The surface that this binder covers is a patch of helix faces and nearby loops, greasy in some places and polar or charged in others. It belongs to a peroxiredoxin from Alphaproteobacteria, and the sequence used may be only one domain of the protein. Peroxiredoxins are enzymes that break down peroxides.

Target sequence: MIKKNFNSDYLIISFSKDFYKFHYALTLASSLRAINKNVSVFISGYSCNFIKKNWKCYDEKKIYKKLELKNMSSIEELFLYCKELEVKTFYCETALEFLNISSKDITNLIDIKPISMYSILNSNKQGEIIFI

The binder was a minibinder of 67 residues, and it met the target with its second and third helices.

Starting binder sequence: SIERQIAMVKKIAKFIGDDEDAKKIVALLKKMHETGQSDASLFRMLRHFLGDNPELINALIEAVKAE

Structure prediction before any mutation:
């Protein structure tokens, strides 16, 4: 039997409605992968608005404009880094339902798979959990 | 070329202290270049992982463009 290792060194749970916290969750995830740590990101709560194609209207403080002015990576660039660095990315189905988000509204920039909170915790029993 | 890729890996590895980590950054740099990302996008990516080191960053961008 081939045993697939689903345990990550880090599980980052992104909950906040603050766009800059979401940007930092992906910054943390991509940076951990770049130093050879296994990383999963679980996008839950209000952070699920930021994986929508129209995410800009949920960035209430227009942080994405400040990032652009400072020539810092955009959220879309962070999705690309996470995709290419193999950050495992998941979303909470219950949160999408709560926010009335259709699966067709979700970005195509990275493959984000549905999972329950129980299942992702059960898959990552030994990893560090970071809640943002 | 293989020689250029090895040189890029060694430049990054000297800065971050790990060859395997350096290979990941070089692979991402090459993929972004091959898929048509702008020089500005390459710069932002390299600064994201390597910090504000414009001399190293620009040398890496020149190296990947020479392939």
């Amino acid at each position: 039997m081939i045993k697939k290792n689903f345990n990550s060194d880090y599980l980052i749970i992104s909950f906040s409605k603050d766009f800059y916290k979401f940007h930092y969750a992906l910054t943390l995830a991509s940076s951990l992968r770049a130093i050879n740590k296994n990383v999963s990101v679980f996008i839950s709560g209000y952070s699920c608005n930021f994986i929508k194609k129209n995410w800009k209207c949920y960035d209430e403080k227009k942080i994405y404009k400040k990032l652009e002015l400072k020539n810092m990576s955009s959220i879309e660039e962070l999705f690309l880094y996470c995709k290419e660095l193999e950050v495992k990315t998941f979303y909470c189905e219950t949160a999408l339902e709560f926010l009335n988000i259709s699966s067709k509204d979700i970005t195509n920039l990275i493959d984000i798979k549905p999972i329950s909170m129980y299942s992702i915790l059960n898959s990552n029993k030994q990893g560090e959990i970071i809640f943002i | 070329s293989i020689e250029r890729q090895i040189a890029m890996v060694k430049k990054i590895a000297k800065f971050i202290g790990d060859d395997e980590d350096a290979k990941k950054i070089v692979a991402l740099l090459k993929k972004m270049h091959e898929t048509g990302q702008s020089d500005a996008s390459l710069f932002r990516m390299l600064r994201h992982f390597l910090g504000d080191n414009p001399e190293l960053i620009n040398a890496l961008i020149e190296a990947v463009k020479a392939e």

On the target, the helical part of the patch included Thr27, Ser30, Ala34, Glu77, Leu80, Tyr81, Glu84 and Leu85, while Asn36, Asn71, Met72 and Ser73 lay in loops. From the binder's second helix, Leu28 packed against target Tyr81, Glu84 and Leu85, and Lys24 sat near target Arg33, a residue of like charge. From its third helix, Ser41 hydrogen-bonded to target Glu77, and His48 hydrogen-bonded to target Ser30 while packing on Thr27 and Tyr81. All the structures here were computed, and so was every judgment of whether a change helped, hurt or made no difference; nothing was measured. Each variant carried one change to the parent sequence, meaning the best design so far.

The first variant put aspartate in place of Glu20, on the binder's second helix. Glu20 had no steady contact with the target. With aspartate there, the predicted association of this binder with the target seemed to hold, at about the same level, and the parent sequence was kept. The new side chain came only marginally near target Asn36. Both residues are acidic and differ by little in length, so a small effect was perhaps to be expected at the edge of the interface.

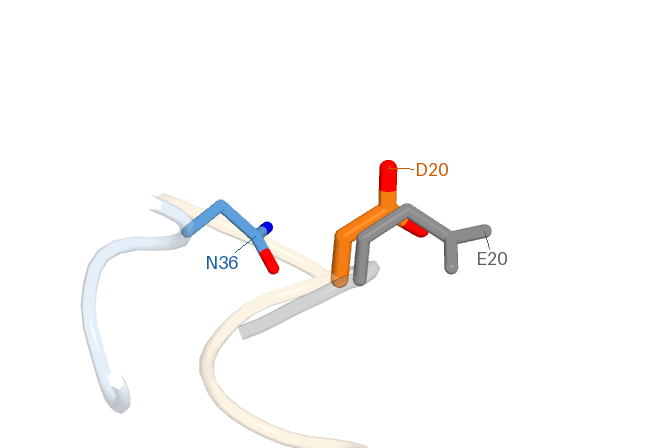
Aspartate (orange) in place of the binder's Glu20 (gray), with target residue Asn36 in blue. Dashes in these pictures mark polar contacts in a single prediction; the text goes by what most predictions agree on, which may be fewer bonds.

Next came isoleucine in place of Arg44, on the third helix. Arg44 hydrogen-bonded to target Asn71, packed on Asn71 and Met72, and formed a salt bridge with target Glu77. The predicted binding verdict was that it worsened, and by a large margin, so the parent sequence stayed. The model gave no dependable placement for the isoleucine. A likely reason is that isoleucine has no charge to offer Glu77.

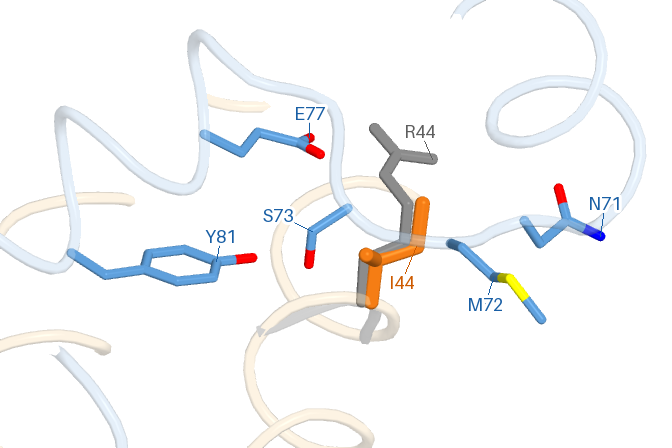
Isoleucine in place of the binder's Arg44, with target residues Asn71, Met72, Ser73, Glu77 and Tyr81.

The same position was then given asparagine in place of Arg44, with the same contacts at stake. This change left the binder a much weaker one by prediction, and it was not carried forward. Asparagine still hydrogen-bonded to target Glu77, but the salt bridge and the contacts with Asn71 and Met72 were gone. Being polar was apparently not enough: asparagine is shorter than arginine and has no charge.

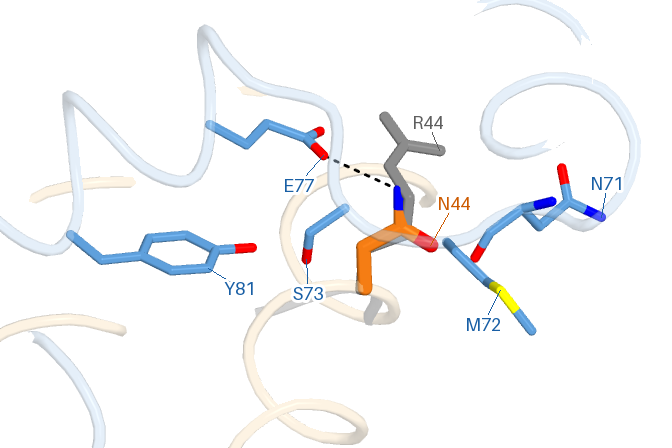
Asparagine in place of the binder's Arg44, with target residues Asn71, Met72, Ser73, Glu77 and Tyr81.

One residue along, tryptophan in place of Met45 was tried. Met45 packed on target Tyr81, and its backbone hydrogen-bonded to the same tyrosine. With tryptophan, the association was predicted to deteriorate badly, and the parent sequence stood. The modelled position of the tryptophan could not be trusted. Its bulk may have been too much for a place that had held the slimmer methionine.

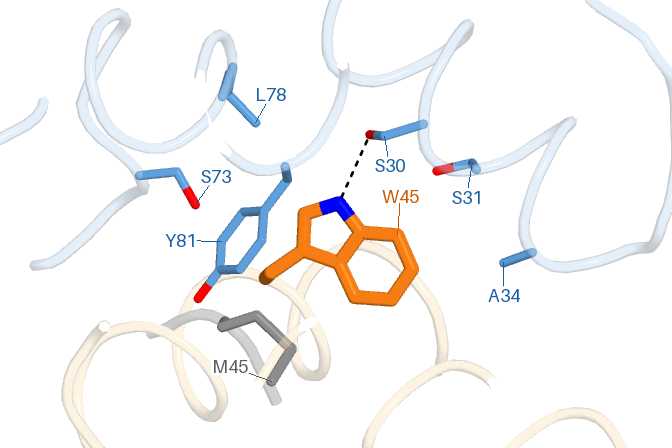
Tryptophan in place of the binder's Met45, with target residues Ser30, Ser31, Ala34, Ser73, Leu78 and Tyr81.

Tyrosine in place of Phe49, also on the third helix, changed little but a hydroxyl group. Phe49 packed on target Ser30, Ala34, Tyr81 and Leu85. The computed verdict on binding was again much worse, and the parent sequence was kept. Tyrosine gained a hydrogen bond to the backbone of Ser30 and still packed on Ser30 and Ala34, but it lost Tyr81 and Leu85. The added polar group probably suited this largely nonpolar spot poorly.

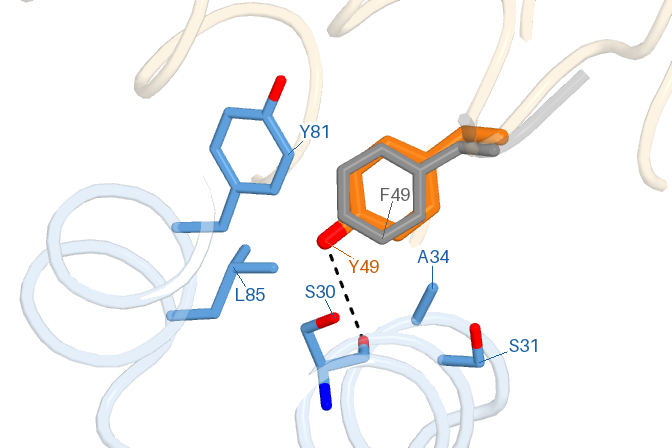
Tyrosine in place of the binder's Phe49, with target residues Ser30, Ser31, Ala34, Tyr81 and Leu85.

Alanine in place of Phe49 asked a different question: what if the ring were removed altogether? The contacts at stake were the same four. The change left the binder far weaker by prediction, and the parent sequence did not move. No reliable pose emerged for the alanine, which is probably too small to fill the space of a phenyl ring.

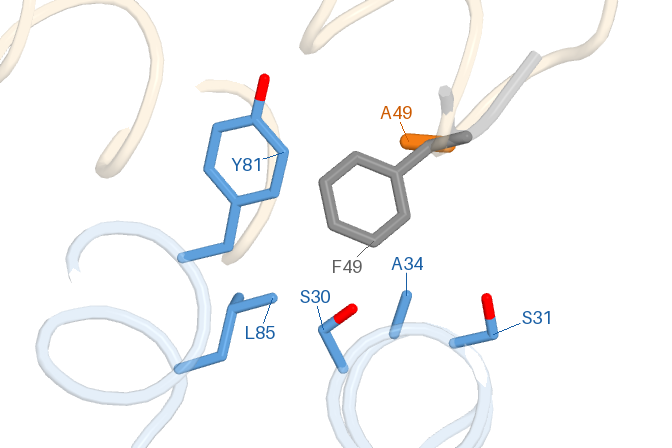
Alanine in place of the binder's Phe49, with target residues Ser30, Ser31, Ala34, Tyr81 and Leu85.

Glutamate in place of Arg47 reversed a charge on the third helix. The side chain of Arg47 hydrogen-bonded to the backbone of target Asn71. With glutamate, the association was predicted to become plainly weaker, and the change was dropped. Glutamate kept only a marginal contact with Asn71, so the loss of the hydrogen bond is the likeliest explanation.

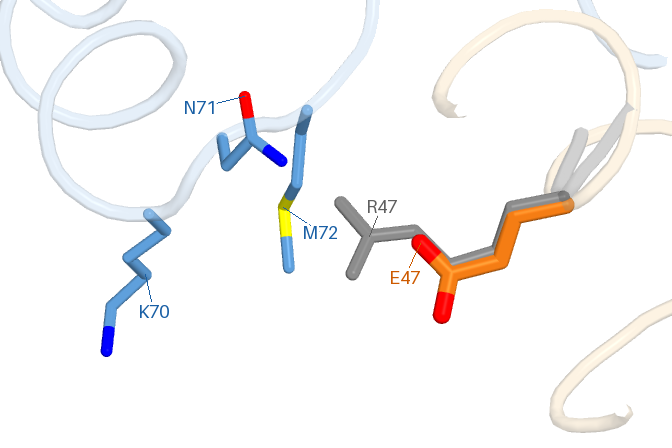
Glutamate in place of the binder's Arg47, with target residues Lys70, Asn71 and Met72.

Position 45 came up again, now with leucine in place of Met45. Methionine's packing on target Tyr81 and its backbone hydrogen bond there were once more in play. The predicted binding verdict was improved, and leucine joined the parent sequence. Leucine kept both contacts. Elsewhere, the binder's Arg44 gained packing and a backbone hydrogen bond at target Ser73, while Met32 lost its packing on Tyr81. Leucine is nonpolar and close to methionine in size, which may be why it was accepted; the new contacts at Ser73 may have added to the gain.

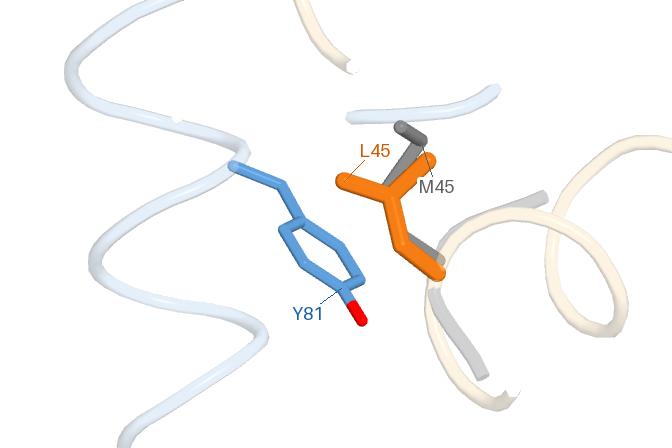
Leucine in place of the binder's Met45, with target residue Tyr81.

Histidine in place of Lys31 followed, on the second helix, where Lys31 packed on target Glu84. This change left a much weaker binder by prediction, and the parent sequence was retained. Histidine still packed on Glu84 and even hydrogen-bonded to it, so the contacts alone do not explain the size of the drop. One possible factor is that histidine is often uncharged near neutral pH, whereas lysine brings a positive charge to the glutamate.

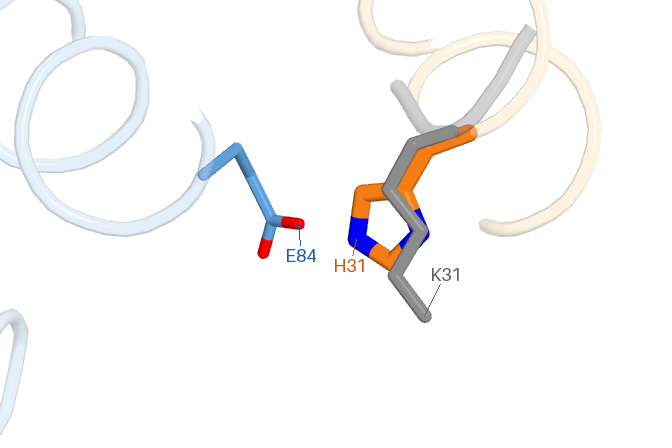
Histidine in place of the binder's Lys31, with target residue Glu84.

Lysine in place of Leu45 then tested a charge at the position that had just changed. Leu45 packed on target Tyr81 and hydrogen-bonded to it through its backbone. With lysine, the association was predicted to deteriorate severely, and leucine stayed. The lysine had no dependable modelled position. A charged side chain is probably a poor substitute for a nonpolar one against Tyr81.

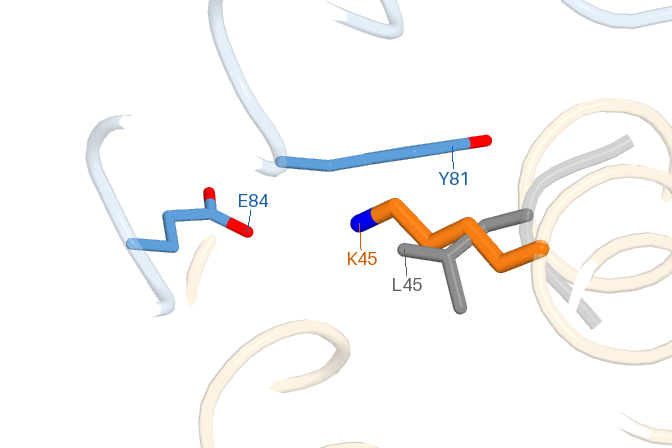
Lysine in place of the binder's Leu45, with target residues Tyr81 and Glu84.

Lysine in place of Phe15 moved attention to the first helix, where Phe15 had no steady contact with the target. The computed verdict was steady, with binding about the same, and the parent sequence was left as it was. Lysine made no steady contact either, which fits a position away from the interface.

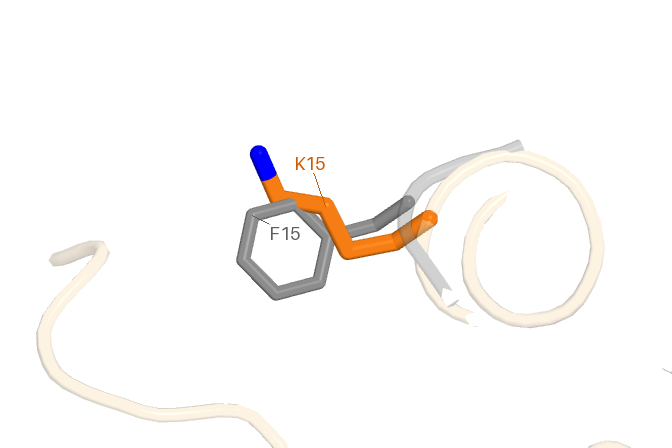
Lysine in place of the binder's Phe15, with no target residue close enough to be drawn.

Alanine in place of Phe49 was tried again, this time with leucine at position 45. Phe49 still packed on target Ser30, Ala34, Tyr81 and Leu85. The change again left the binder far weaker by prediction, and phenylalanine stayed. As before, the alanine could not be placed with confidence, and the missing bulk remains the likely reason.

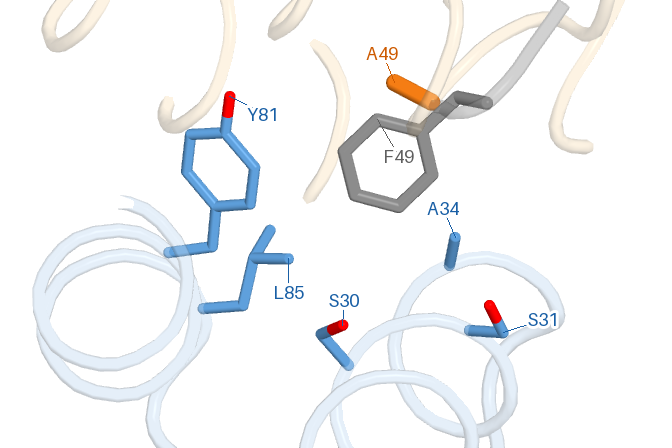
Alanine in place of the binder's Phe49, in the background with Leu45, with target residues Ser30, Ser31, Ala34, Tyr81 and Leu85.

Alanine in place of Asp21 came next, on the second helix. Asp21 packed on target Ile35 and hydrogen-bonded to target Asn36. With alanine, the association was predicted to improve, and the change entered the parent sequence. Yet alanine had only marginal contact with Ala34 and Asn36. The contacts do not explain this gain, since a hydrogen bond was given up and nothing visible replaced it.

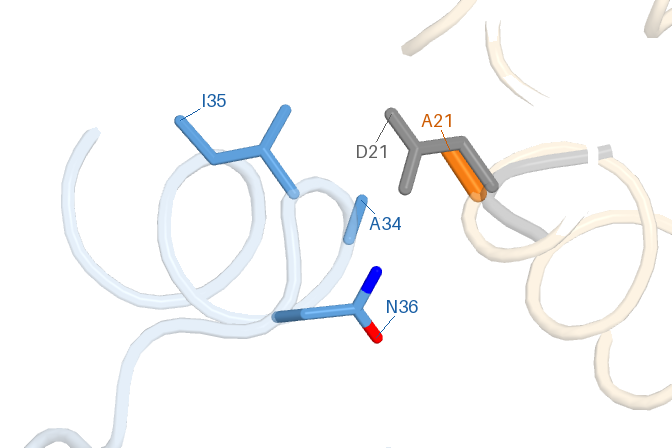
Alanine in place of the binder's Asp21, with target residues Ala34, Ile35 and Asn36.

Lysine in place of Arg47 kept the positive charge at that position. By now the side chain of Arg47 hydrogen-bonded to the backbone of both Lys70 and Asn71 on the target. The predicted verdict was improved binding, and lysine was carried forward. It made the same hydrogen bonds, which shows how it could stand in for arginine but not why it should do better.

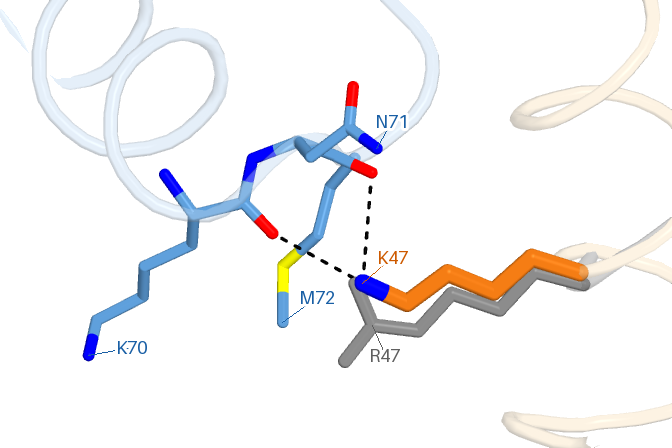
Lysine in place of the binder's Arg47, with target residues Lys70, Asn71 and Met72.

The same swap was then made at position 44, lysine in place of Arg44. Arg44 now packed on target Asn71, Met72 and Ser73, hydrogen-bonded to Asn71, made a backbone hydrogen bond to Ser73, and held its salt bridge with Glu77. This change left a weaker binder by prediction, though the drop was smaller than with isoleucine or asparagine, and arginine stayed. Lysine kept the salt bridge, the packing and the backbone bond, but lost the hydrogen bond to Asn71, which may account for the difference.

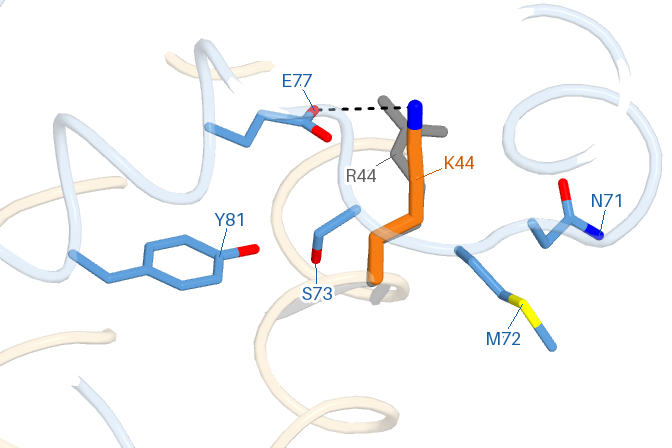
Lysine in place of the binder's Arg44, with target residues Asn71, Met72, Ser73, Glu77 and Tyr81.

Threonine in place of Lys47 tested a short, uncharged side chain where lysine hydrogen-bonded to the backbone of target Lys70 and Asn71. With threonine, the association was predicted to weaken plainly, and lysine was kept. Threonine had no steady contact with the target, probably because it is too short, although the binder's Phe49 regained packing on Tyr81.

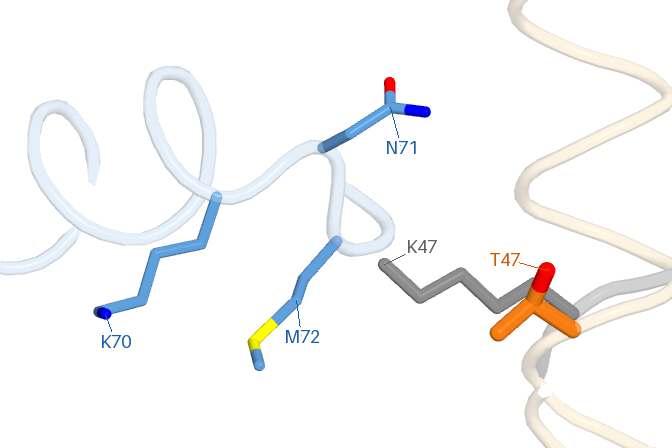
Threonine in place of the binder's Lys47, with target residues Lys70, Asn71 and Met72.

Arginine in place of Met32 offered a positive charge to target Glu84, on which Met32 packed. The computed verdict was much worse binding, and methionine stayed. Arginine did form a salt bridge with Glu84, and the binder's His48 gained packing on Leu78. The contacts therefore do not account for the loss; a charge may simply be costly where a nonpolar side chain had been.

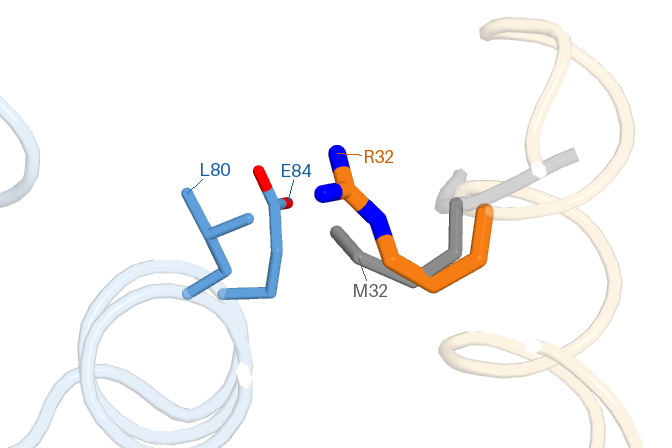
Arginine in place of the binder's Met32, with target residues Leu80 and Glu84.

The best design overall was thus the parent sequence with three changes from the start: leucine at 45, alanine at 21 and lysine at 47. It was predicted to bind far better than the starting design, with a confidently modelled interface.

Final binder sequence: SIERQIAMVKKIAKFIGDDEAAKKIVALLKKMHETGQSDASLFRLLKHFLGDNPELINALIEAVKAE

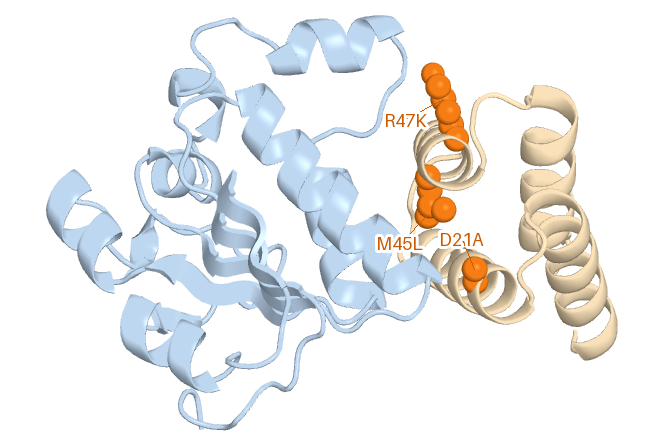
The whole final complex, with the target in pale blue, the binder in pale orange, and the side chains that differ from the start as orange spheres.

What do the predictions favor against this target? Position 49 carried much of the interface: it wanted phenylalanine, whose ring fills a mostly nonpolar spot by Ser30, Ala34 and Leu85, and neither a hydroxyl nor a smaller side chain served. Position 45, against Tyr81, favored a nonpolar side chain of moderate size, leucine over methionine, and neither tryptophan nor lysine. Position 44 favored arginine, which met Glu77 and Asn71 together; lysine was the mildest loss. Position 47 called for a long, positively charged side chain that reaches the backbone of Lys70 and Asn71, with lysine ahead of arginine. Near Glu84, lysine at 31 and methionine at 32 were each preferred to the single alternative tried, so those lessons are tentative. At position 21 alanine beat aspartate, for reasons the contacts leave open. Positions 15 and 20 seemed tolerant of the one change each received. A new contact, even a salt bridge, was no guarantee of a better prediction when it replaced a side chain that already suited its place.